Student: I'm looking at a nanobody meant to bind a TraR/DksA family transcriptional regulator from Solimonas terrae, possibly just one domain of it. How does the starting design sit on it?

Target: MPQDLRRQLEAQQVQYRTRLEQLERDRRRQGVALSADFAEQAGERENDEVVDALSVGTQVALTQVDRALQRADAGLWGVCERCGRAIADARLRKMPEATRCTRCASRD
Starting nanobody: QVQLVESGGGLVQAGGSLRLSCAASGSVFSGNDSGWYRQAPGKQRELVAAILIGGSIVYADSVKGRFTLSRDNAKNTVYLQMNSLKPEDTAVYYCNVILRRVYWGQGTQVTVSS

Structure prediction before any mutation:
Amino acid sequence: MPQDLRRQLEAQQVQYRTRLEQLERDRRRQGVALSADFAEQAGERENDEVVDALSVGTQVALTQVDRALQRADAGLWGVCERCGRAIADARLRKMPEATRCTRCASRD
Amino acid sequence: QVQLVESGGGLVQAGGSLRLSCAASGSVFSGNDSGWYRQAPGKQRELVAAILIGGSIVYADSVKGRFTLSRDNAKNTVYLQMNSLKPEDTAVYYCNVILRRVYWGQGTQVTVSS
């Protein structure tokens, strides 16, 4: 793995971890407030659903970055995890966290 | 914690064969990247063979046609069959599995005499 792409992924990893911590702090503050006000609890449940959705998306992104870095440590970065063929260089430059080639990533 | 234990190493003459085993403490190999790596003195650890999440197996060019990786999920074990061994294959062989982190075994020595 090129060192510039590794540094980019490590920076993204920190960014996603920080975001998850902030979303969790926001949930805890709202949880404390829920016991105090019934009308406020209804609005806070809707906000908790939005925070939960944002947390899931950030966790998925973090998982992909973590996996790419772990595969790099094992010498598997740039190898498609599905078919074992090389991932195109152009794809890896745009998406260094990619673990699947374009063909395998488009399959459903 | 995941524990990996390699076995089957030893001293063998060039042209000989060895079978390495990597036993895991639990069902960790199914659905995860795993494989064999080796480190010769003064060199960096290098990939030998890996089985990928999708079931495909990749080999280093230096071992293609001579080494065969296999997996027995029921026994929580991965194997490396090494045929036509060369002095250049002399190294400590490690297995791994990639879960939430990379877990490594302690290694087993393979020594190929000329």

Tutor: The model can't place it with any confidence, so there are no starting contacts to read. Residues are numbered sequentially along each chain. Structures and outcomes here all come from computer prediction, not measurement, and real binding may differ.

Student: The first step makes two mutations in CDR2, L52Y and S56A. Does the double variant lose affinity for the target?

Tutor: No, it gains a great deal of predicted affinity, and becomes the template. A confident pose now appears. Y52 lies against the target's R71, L76, V79 and E81, and its side chain hydrogen-bonds to the backbone of L76. A56 pairs backbone to backbone with E81 and touches R82 and C83. Tyrosine probably helps by offering both an aromatic face and a polar hydroxyl, but the two mutations arrive together, so neither earns sole credit.

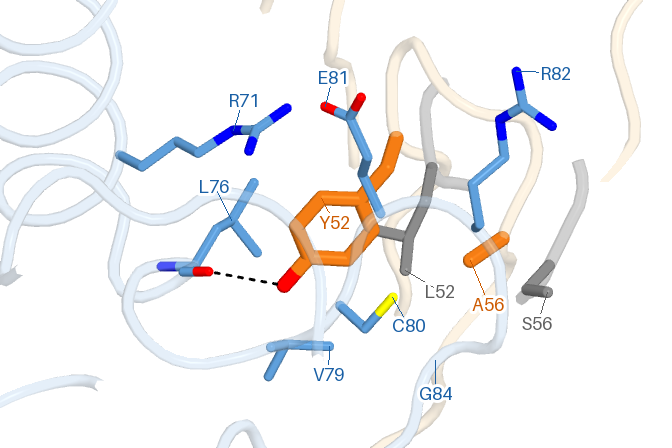
L52Y and S56A in orange, the old side chains in gray, and target residues including R71, L76, V79, E81 and R82 in blue. Each close-up shows one of several predicted models, with close polar atoms joined by dashes; the text follows the consensus of the predictions, so the two can differ.

Student: Next come V58I, at the end of CDR2, and L99V, in CDR3. Do they make the association less stable?

Tutor: No, the modelled association becomes more stable, a plain gain, and both are carried forward. V58 only grazes the target's V79 and G84, while I58 makes firmer contact with G84. Residue 99 merely brushes Q70 before and after. Isoleucine's extra bulk may help at 58, though the contacts alone don't settle it.

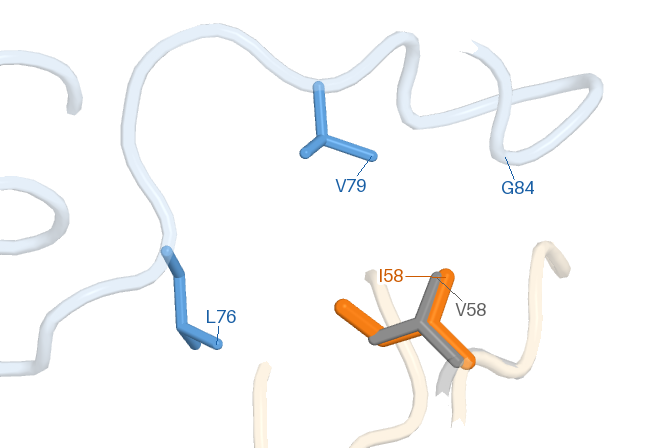
V58I beside the target's L76, V79 and G84.

Student: Now Y52L and A56S, on that template. How would they change the binder's engagement with the target?

Tutor: They weaken it greatly, by prediction, so the template stands. L52 keeps L76 and E81 but loses R71, V79 and the hydrogen bond. S56 gives up its backbone pairing with E81 for a side-chain hydrogen bond to the backbone of R82. Leucine has no hydroxyl to replace tyrosine's, a likely part of the loss. This pair restores the starting residues at both positions, so it supports Y52 and A56 as a pair, not singly.

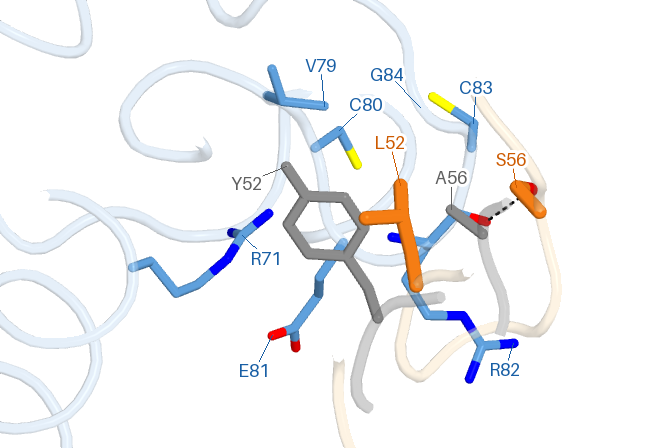
Y52L and A56S near the target's R71, V79, E81, R82 and C83.

Student: G54P and I58L, both in CDR2: does this variant lose affinity?

Tutor: Yes, a large loss of affinity is predicted. In the template, G54 lightly touches the target's E81 and R82, and I58 rests on G84. The variant can't be placed confidently, so its contacts can't be compared. Proline restricts the backbone, which may upset this loop, but I58L could share the blame.

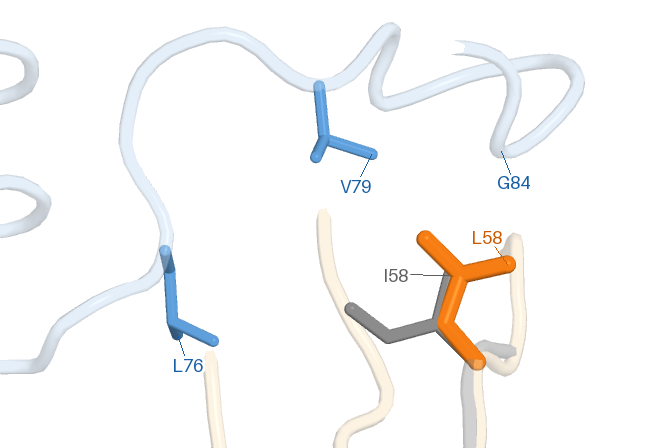
I58L laid onto the template's pose, with the target's L76, V79 and G84.

Student: Does Y52N with G54N make the association less stable?

Tutor: Yes, much less stable in the model. The binder moves to another site, where N52 rests on the target's R19 and N54 grazes Q15. All of Y52's contacts around L76 are gone. Asparagine is smaller and not aromatic, so it probably can't anchor the original site as tyrosine does.

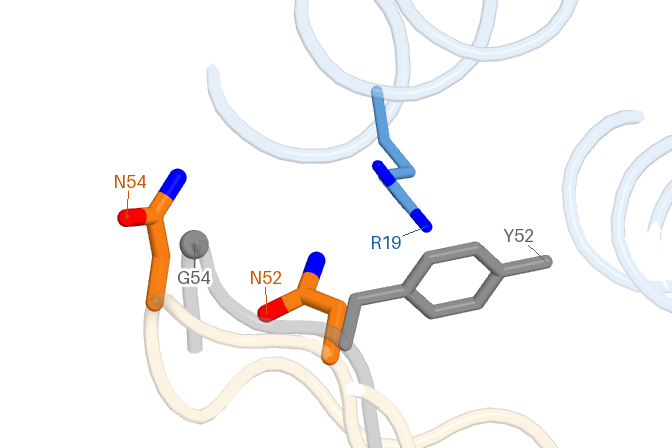
Y52N and G54N in the variant's pose, with the old binder laid on and the target's R19 drawn.

Student: Then D33Q, in CDR1, with G54R. How would these change engagement?

Tutor: They are expected to weaken it severely. D33 forms a salt bridge with the target's R71 in the template, and G54 sits lightly by E81 and R82. No reliable pose remains for the variant. Glutamine has no charge with which to keep that salt bridge, a plausible cause, though G54R changes at the same time.

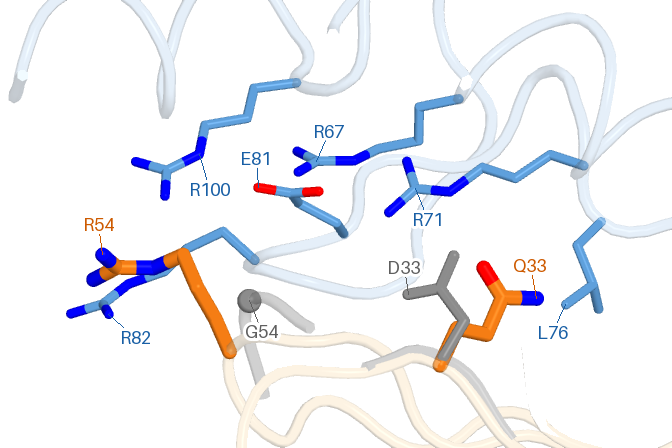
D33Q and G54R laid onto the template's pose, near the target's R67, R71, E81 and R82.

Student: Y52L returns, now with R100L in CDR3. Does this variant lose affinity?

Tutor: Yes, predicted affinity falls steeply. L52 again keeps only L76 and E81 from tyrosine's contacts. Residue 100 holds the target's Q70 through its own backbone, and that hydrogen bond survives. D33 gains a salt bridge with R67, yet L47 and A50 lose their contact with L76. Leucine's missing aromatic ring and hydroxyl fit the loss, though R100L may contribute.

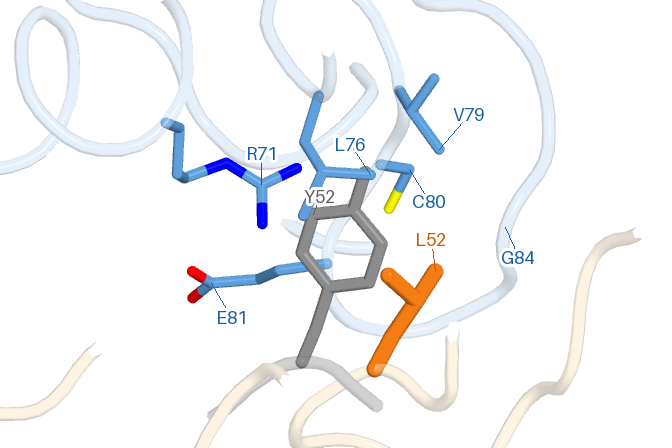
Y52L beside the target's R71, L76, V79 and E81.

Student: Does A56K with V99Q make the association less stable?

Tutor: Yes, far less stable, according to the prediction. A56 sits against the target's E81, R82 and C83, and V99 only brushes Q70. The variant has no dependable pose. Lysine's long, positive side chain may fit poorly beside R82, but V99Q can't be ruled out.

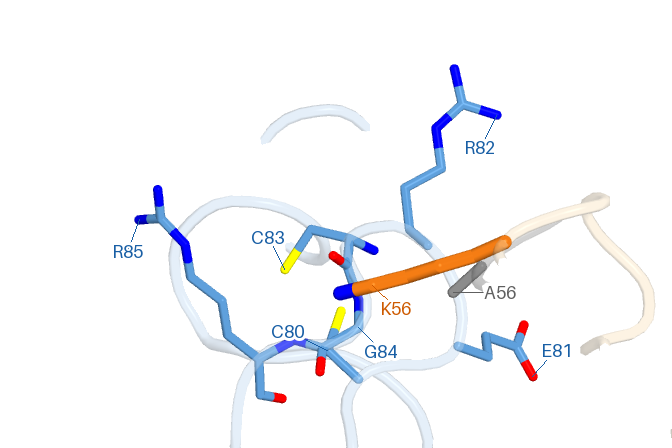
A56K laid onto the template's pose, near the target's E81, R82, C83 and R85.

Student: Next, I53A in CDR2 and R100G in CDR3. How would they alter engagement?

Tutor: They strengthen it in the model, a plain gain, and this becomes the new template. A53 still grazes the target's R71 and E81, but no longer R67. G100 keeps the backbone hydrogen bond to Q70, and V102 now presses on Q70 too. One blemish is that D33 comes near E81, which is also negative. Residue 100 works through its backbone, so losing arginine's side chain plausibly costs little. The contacts don't fully explain the gain.

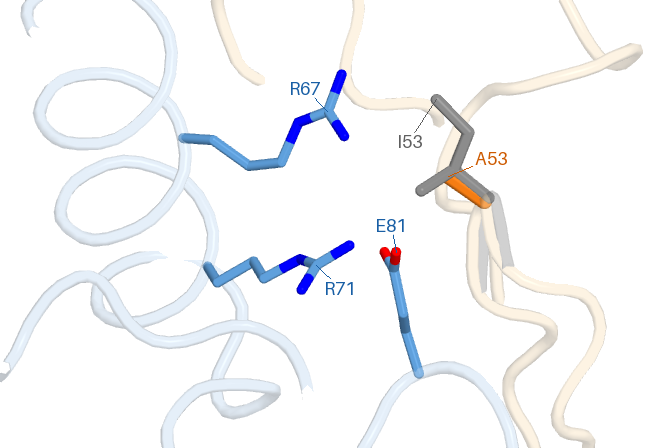
I53A beside the target's R67, R71 and E81.

Student: On the new template, does D33S with A53Y lose affinity?

Tutor: Yes, a large drop in affinity is computed. D33 has its salt bridge with the target's R71, and A53 lightly touches R71 and E81. The variant can't be placed confidently. Serine carries no charge to pair with R71, which may matter, but the much larger tyrosine at 53 is a second suspect.

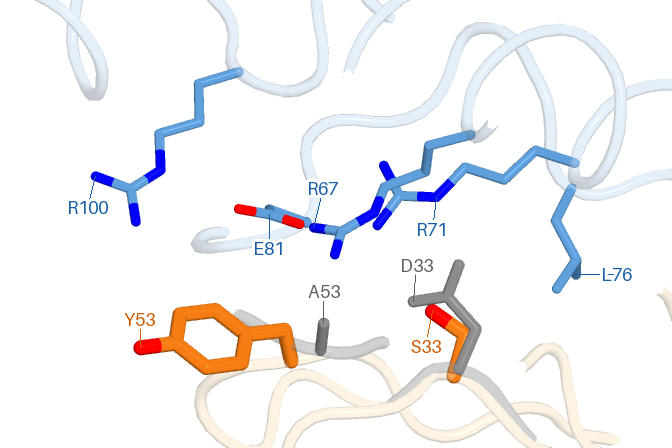
D33S and A53Y laid onto the template's pose, near the target's R67, R71, L76 and E81.

Student: G100I and R101D are neighbors in CDR3. Do they make the association less stable?

Tutor: Yes, it is predicted to be less stable, though this loss is plain rather than large. I100 keeps the backbone hydrogen bond to the target's Q70, and residue 101 still only grazes it. The damage shows elsewhere: I58 loses G84, I98 loses R71 and V102 loses Q70. Bulk at 100 may shift the loop, but R101D also reverses a charge.

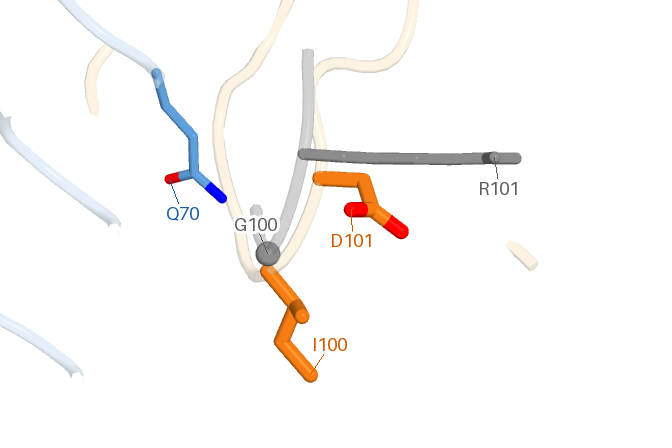
G100I and R101D beside the target's Q70.

Student: Y52F removes just a hydroxyl, and I98V trims a CDR3 side chain. How would engagement change?

Tutor: It weakens greatly, by prediction. F52 keeps all four of tyrosine's side-chain neighbors, R71, L76, V79 and E81, but lacks the hydrogen bond to L76's backbone. V98 still touches the target's Q70 but loses R71. The missing hydroxyl is a likely factor, although the smaller valine may add to the loss.

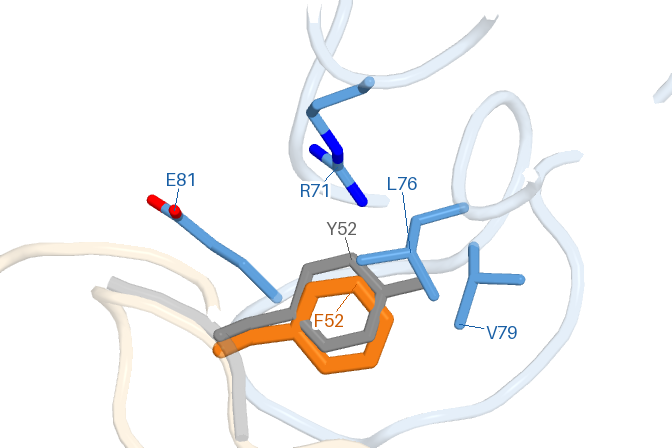
Y52F beside the target's R71, L76, V79 and E81.

Student: Does Y52L with I58F lose affinity?

Tutor: Yes, with a large predicted loss. L52 drops R71, V79 and the hydrogen bond, while F58 only skims the target's V79 and G84. A56 also loses its backbone pairing with E81. Losing tyrosine's hydroxyl fits the earlier leucine results, but phenylalanine's larger ring may contribute.

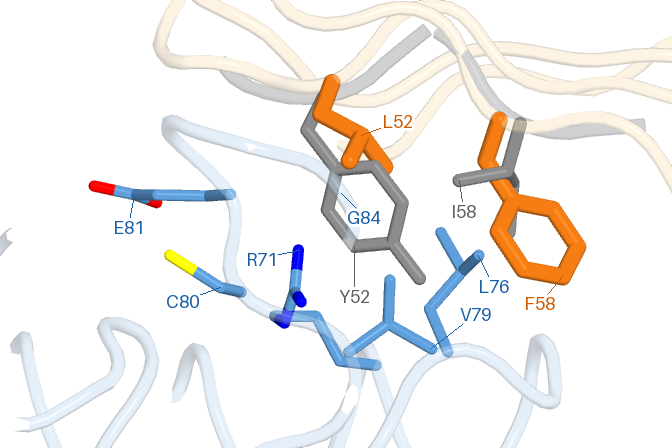
Y52L and I58F near the target's R71, L76, V79, E81 and G84.

Student: D33R is paired with N96T, at the start of CDR3. Is the association less stable?

Tutor: Yes, the model makes it much less stable, with no trustworthy pose. In the template, D33 bridges to the target's R71 and N96 lightly touches A74. Arginine would put positive charge where it should repel R71, a likely problem. The effect of N96T can't be separated.

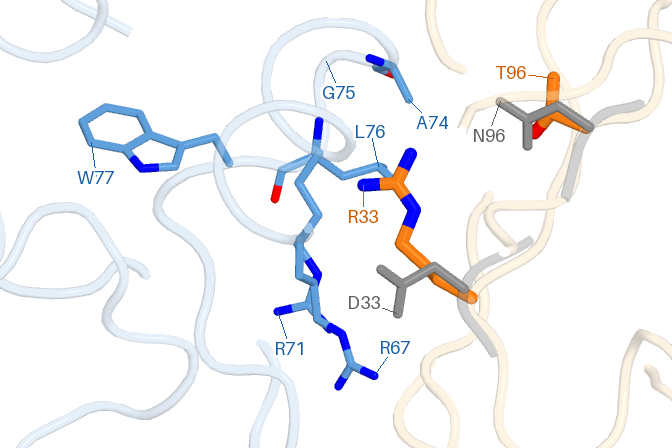
D33R and N96T laid onto the template's pose, near the target's R67, R71, A74 and L76.

Student: How would Y52H and G55Y, both in CDR2, change engagement?

Tutor: They are expected to weaken it badly, and the pose becomes unreliable. Y52 supplies the contacts around L76, while G55 pairs with the target's E81 backbone to backbone. A large side chain at 55 may disturb that close approach, but histidine at 52 could be equally responsible.

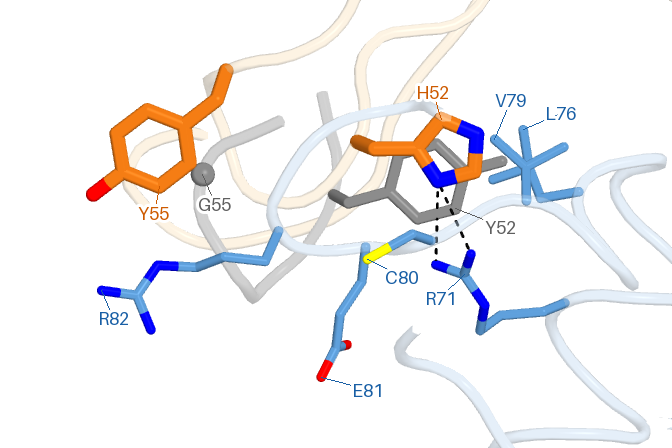
Y52H and G55Y near the target's R71, L76, V79, E81 and R82.

Student: A50I and A53V enlarge two CDR2 alanines. Does the variant lose affinity?

Tutor: Yes, the predicted loss of affinity is large. A50 lightly touches the target's L76, and A53 grazes R71 and E81. Without a confident variant pose, the contacts don't say which mutation hurts. Added bulk at 50 is one possibility. An isoleucine was tolerated at 53 in the earlier template, so size there isn't a complete explanation.

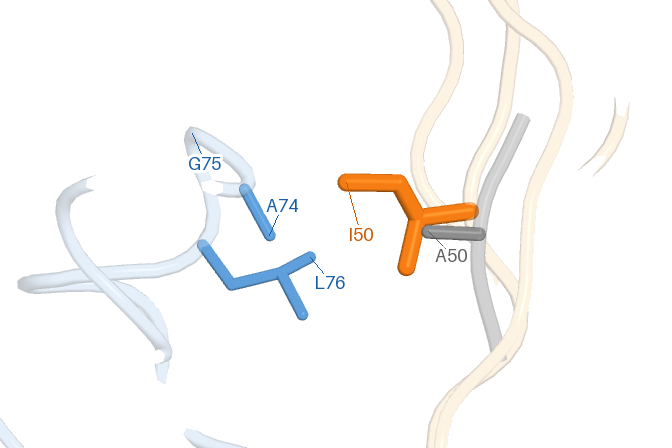
A50I beside the target's A74, G75 and L76.

Student: Does G54Y with A56E make the association less stable?

Tutor: Yes, much less stable by prediction, and the binder shifts to a different site. Y54 finds no lasting contact, and E56 rests on the target's Q15. Glutamate's negative charge would suit the neighborhood of E81 poorly, perhaps encouraging the move, though G54Y may do so too.

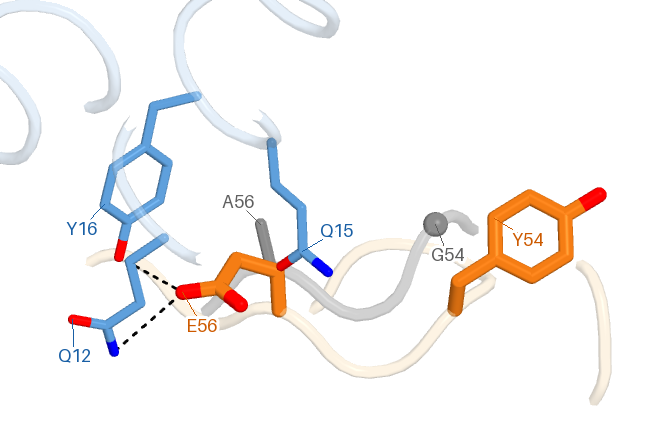
G54Y and A56E in the variant's pose, with the old binder laid on and the target's Q12, Q15 and Y16 drawn.

Student: Y52S keeps a hydroxyl, and G100T adds a side chain in CDR3. How would engagement change?

Tutor: It weakens strongly in the model. S52 touches only the target's E81, hydrogen-bonding to its backbone, and loses R71, L76 and V79. T100 keeps the backbone hydrogen bond to Q70. So a hydroxyl without tyrosine's ring is probably not enough, with some doubt left by G100T.

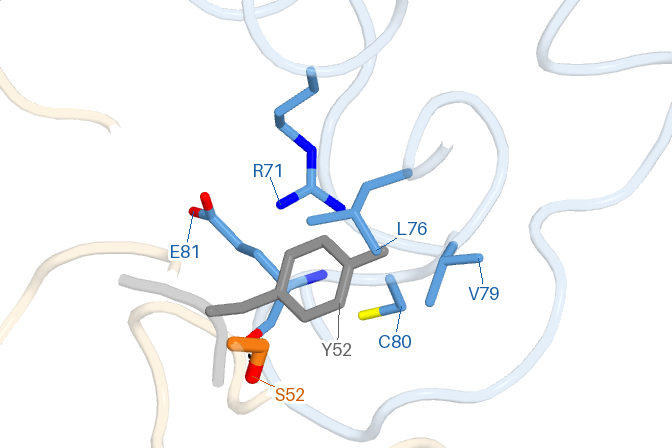
Y52S beside the target's R71, L76, V79 and E81.

Student: And D33R with G55V: does affinity fall?

Tutor: Yes, a large fall is predicted, again without a confident pose. The template's salt bridge from D33 to R71 and backbone pairing from G55 to E81 can't be confirmed in the variant. Arginine facing the target's R71 is a likely source of repulsion, but G55V may also hurt.

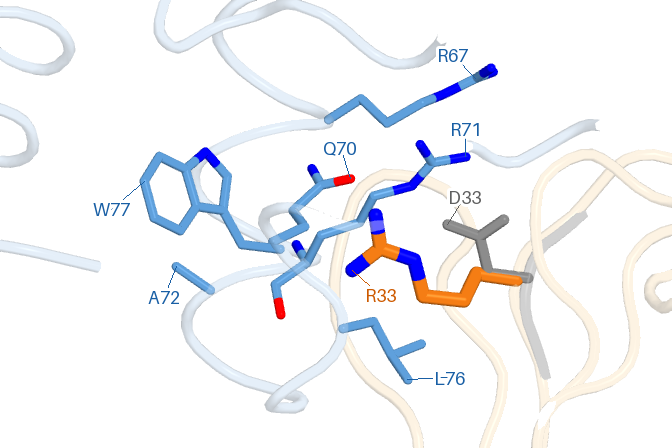
D33R laid onto the template's pose, near the target's R67, Q70, R71 and L76.

Student: So which design is best overall?

Tutor: The template made by I53A and R100G, which also carries L52Y, S56A, V58I and L99V. It is predicted to bind far better than the start.

Final nanobody: QVQLVESGGGLVQAGGSLRLSCAASGSVFSGNDSGWYRQAPGKQRELVAAIYAGGAIIYADSVKGRFTLSRDNAKNTVYLQMNSLKPEDTAVYYCNVIVGRVYWGQGTQVTVSS

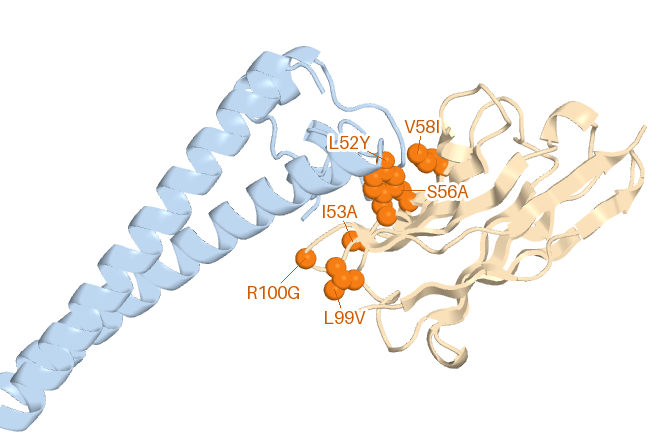
The whole final complex, with the target in pale blue, the binder in pale orange and the changed side chains as orange spheres.

Student: What does this target want from a binder?

Tutor: The predictions favor a tyrosine at 52, set among the target's R71, L76, V79 and E81. Leucine, asparagine, histidine, phenylalanine and serine all fare much worse there, though always alongside another mutation. They favor an acid at 33 to meet R71; glutamine, serine and arginine all sit in losing pairs.

Around E81, they favor a compact CDR2: glycine at 54 and 55 and alanine at 56, avoiding bulk or charge. Alanine also looks best at 50 and 53, less surely at 53. Isoleucine suits 58 by G84, ahead of leucine or phenylalanine. In CDR3, I98 and V102 give greasy contact near Q70, while glycine suits 100, whose backbone does the holding. Since mutations came in pairs, treat each single-position lesson as a strong hint, not proof.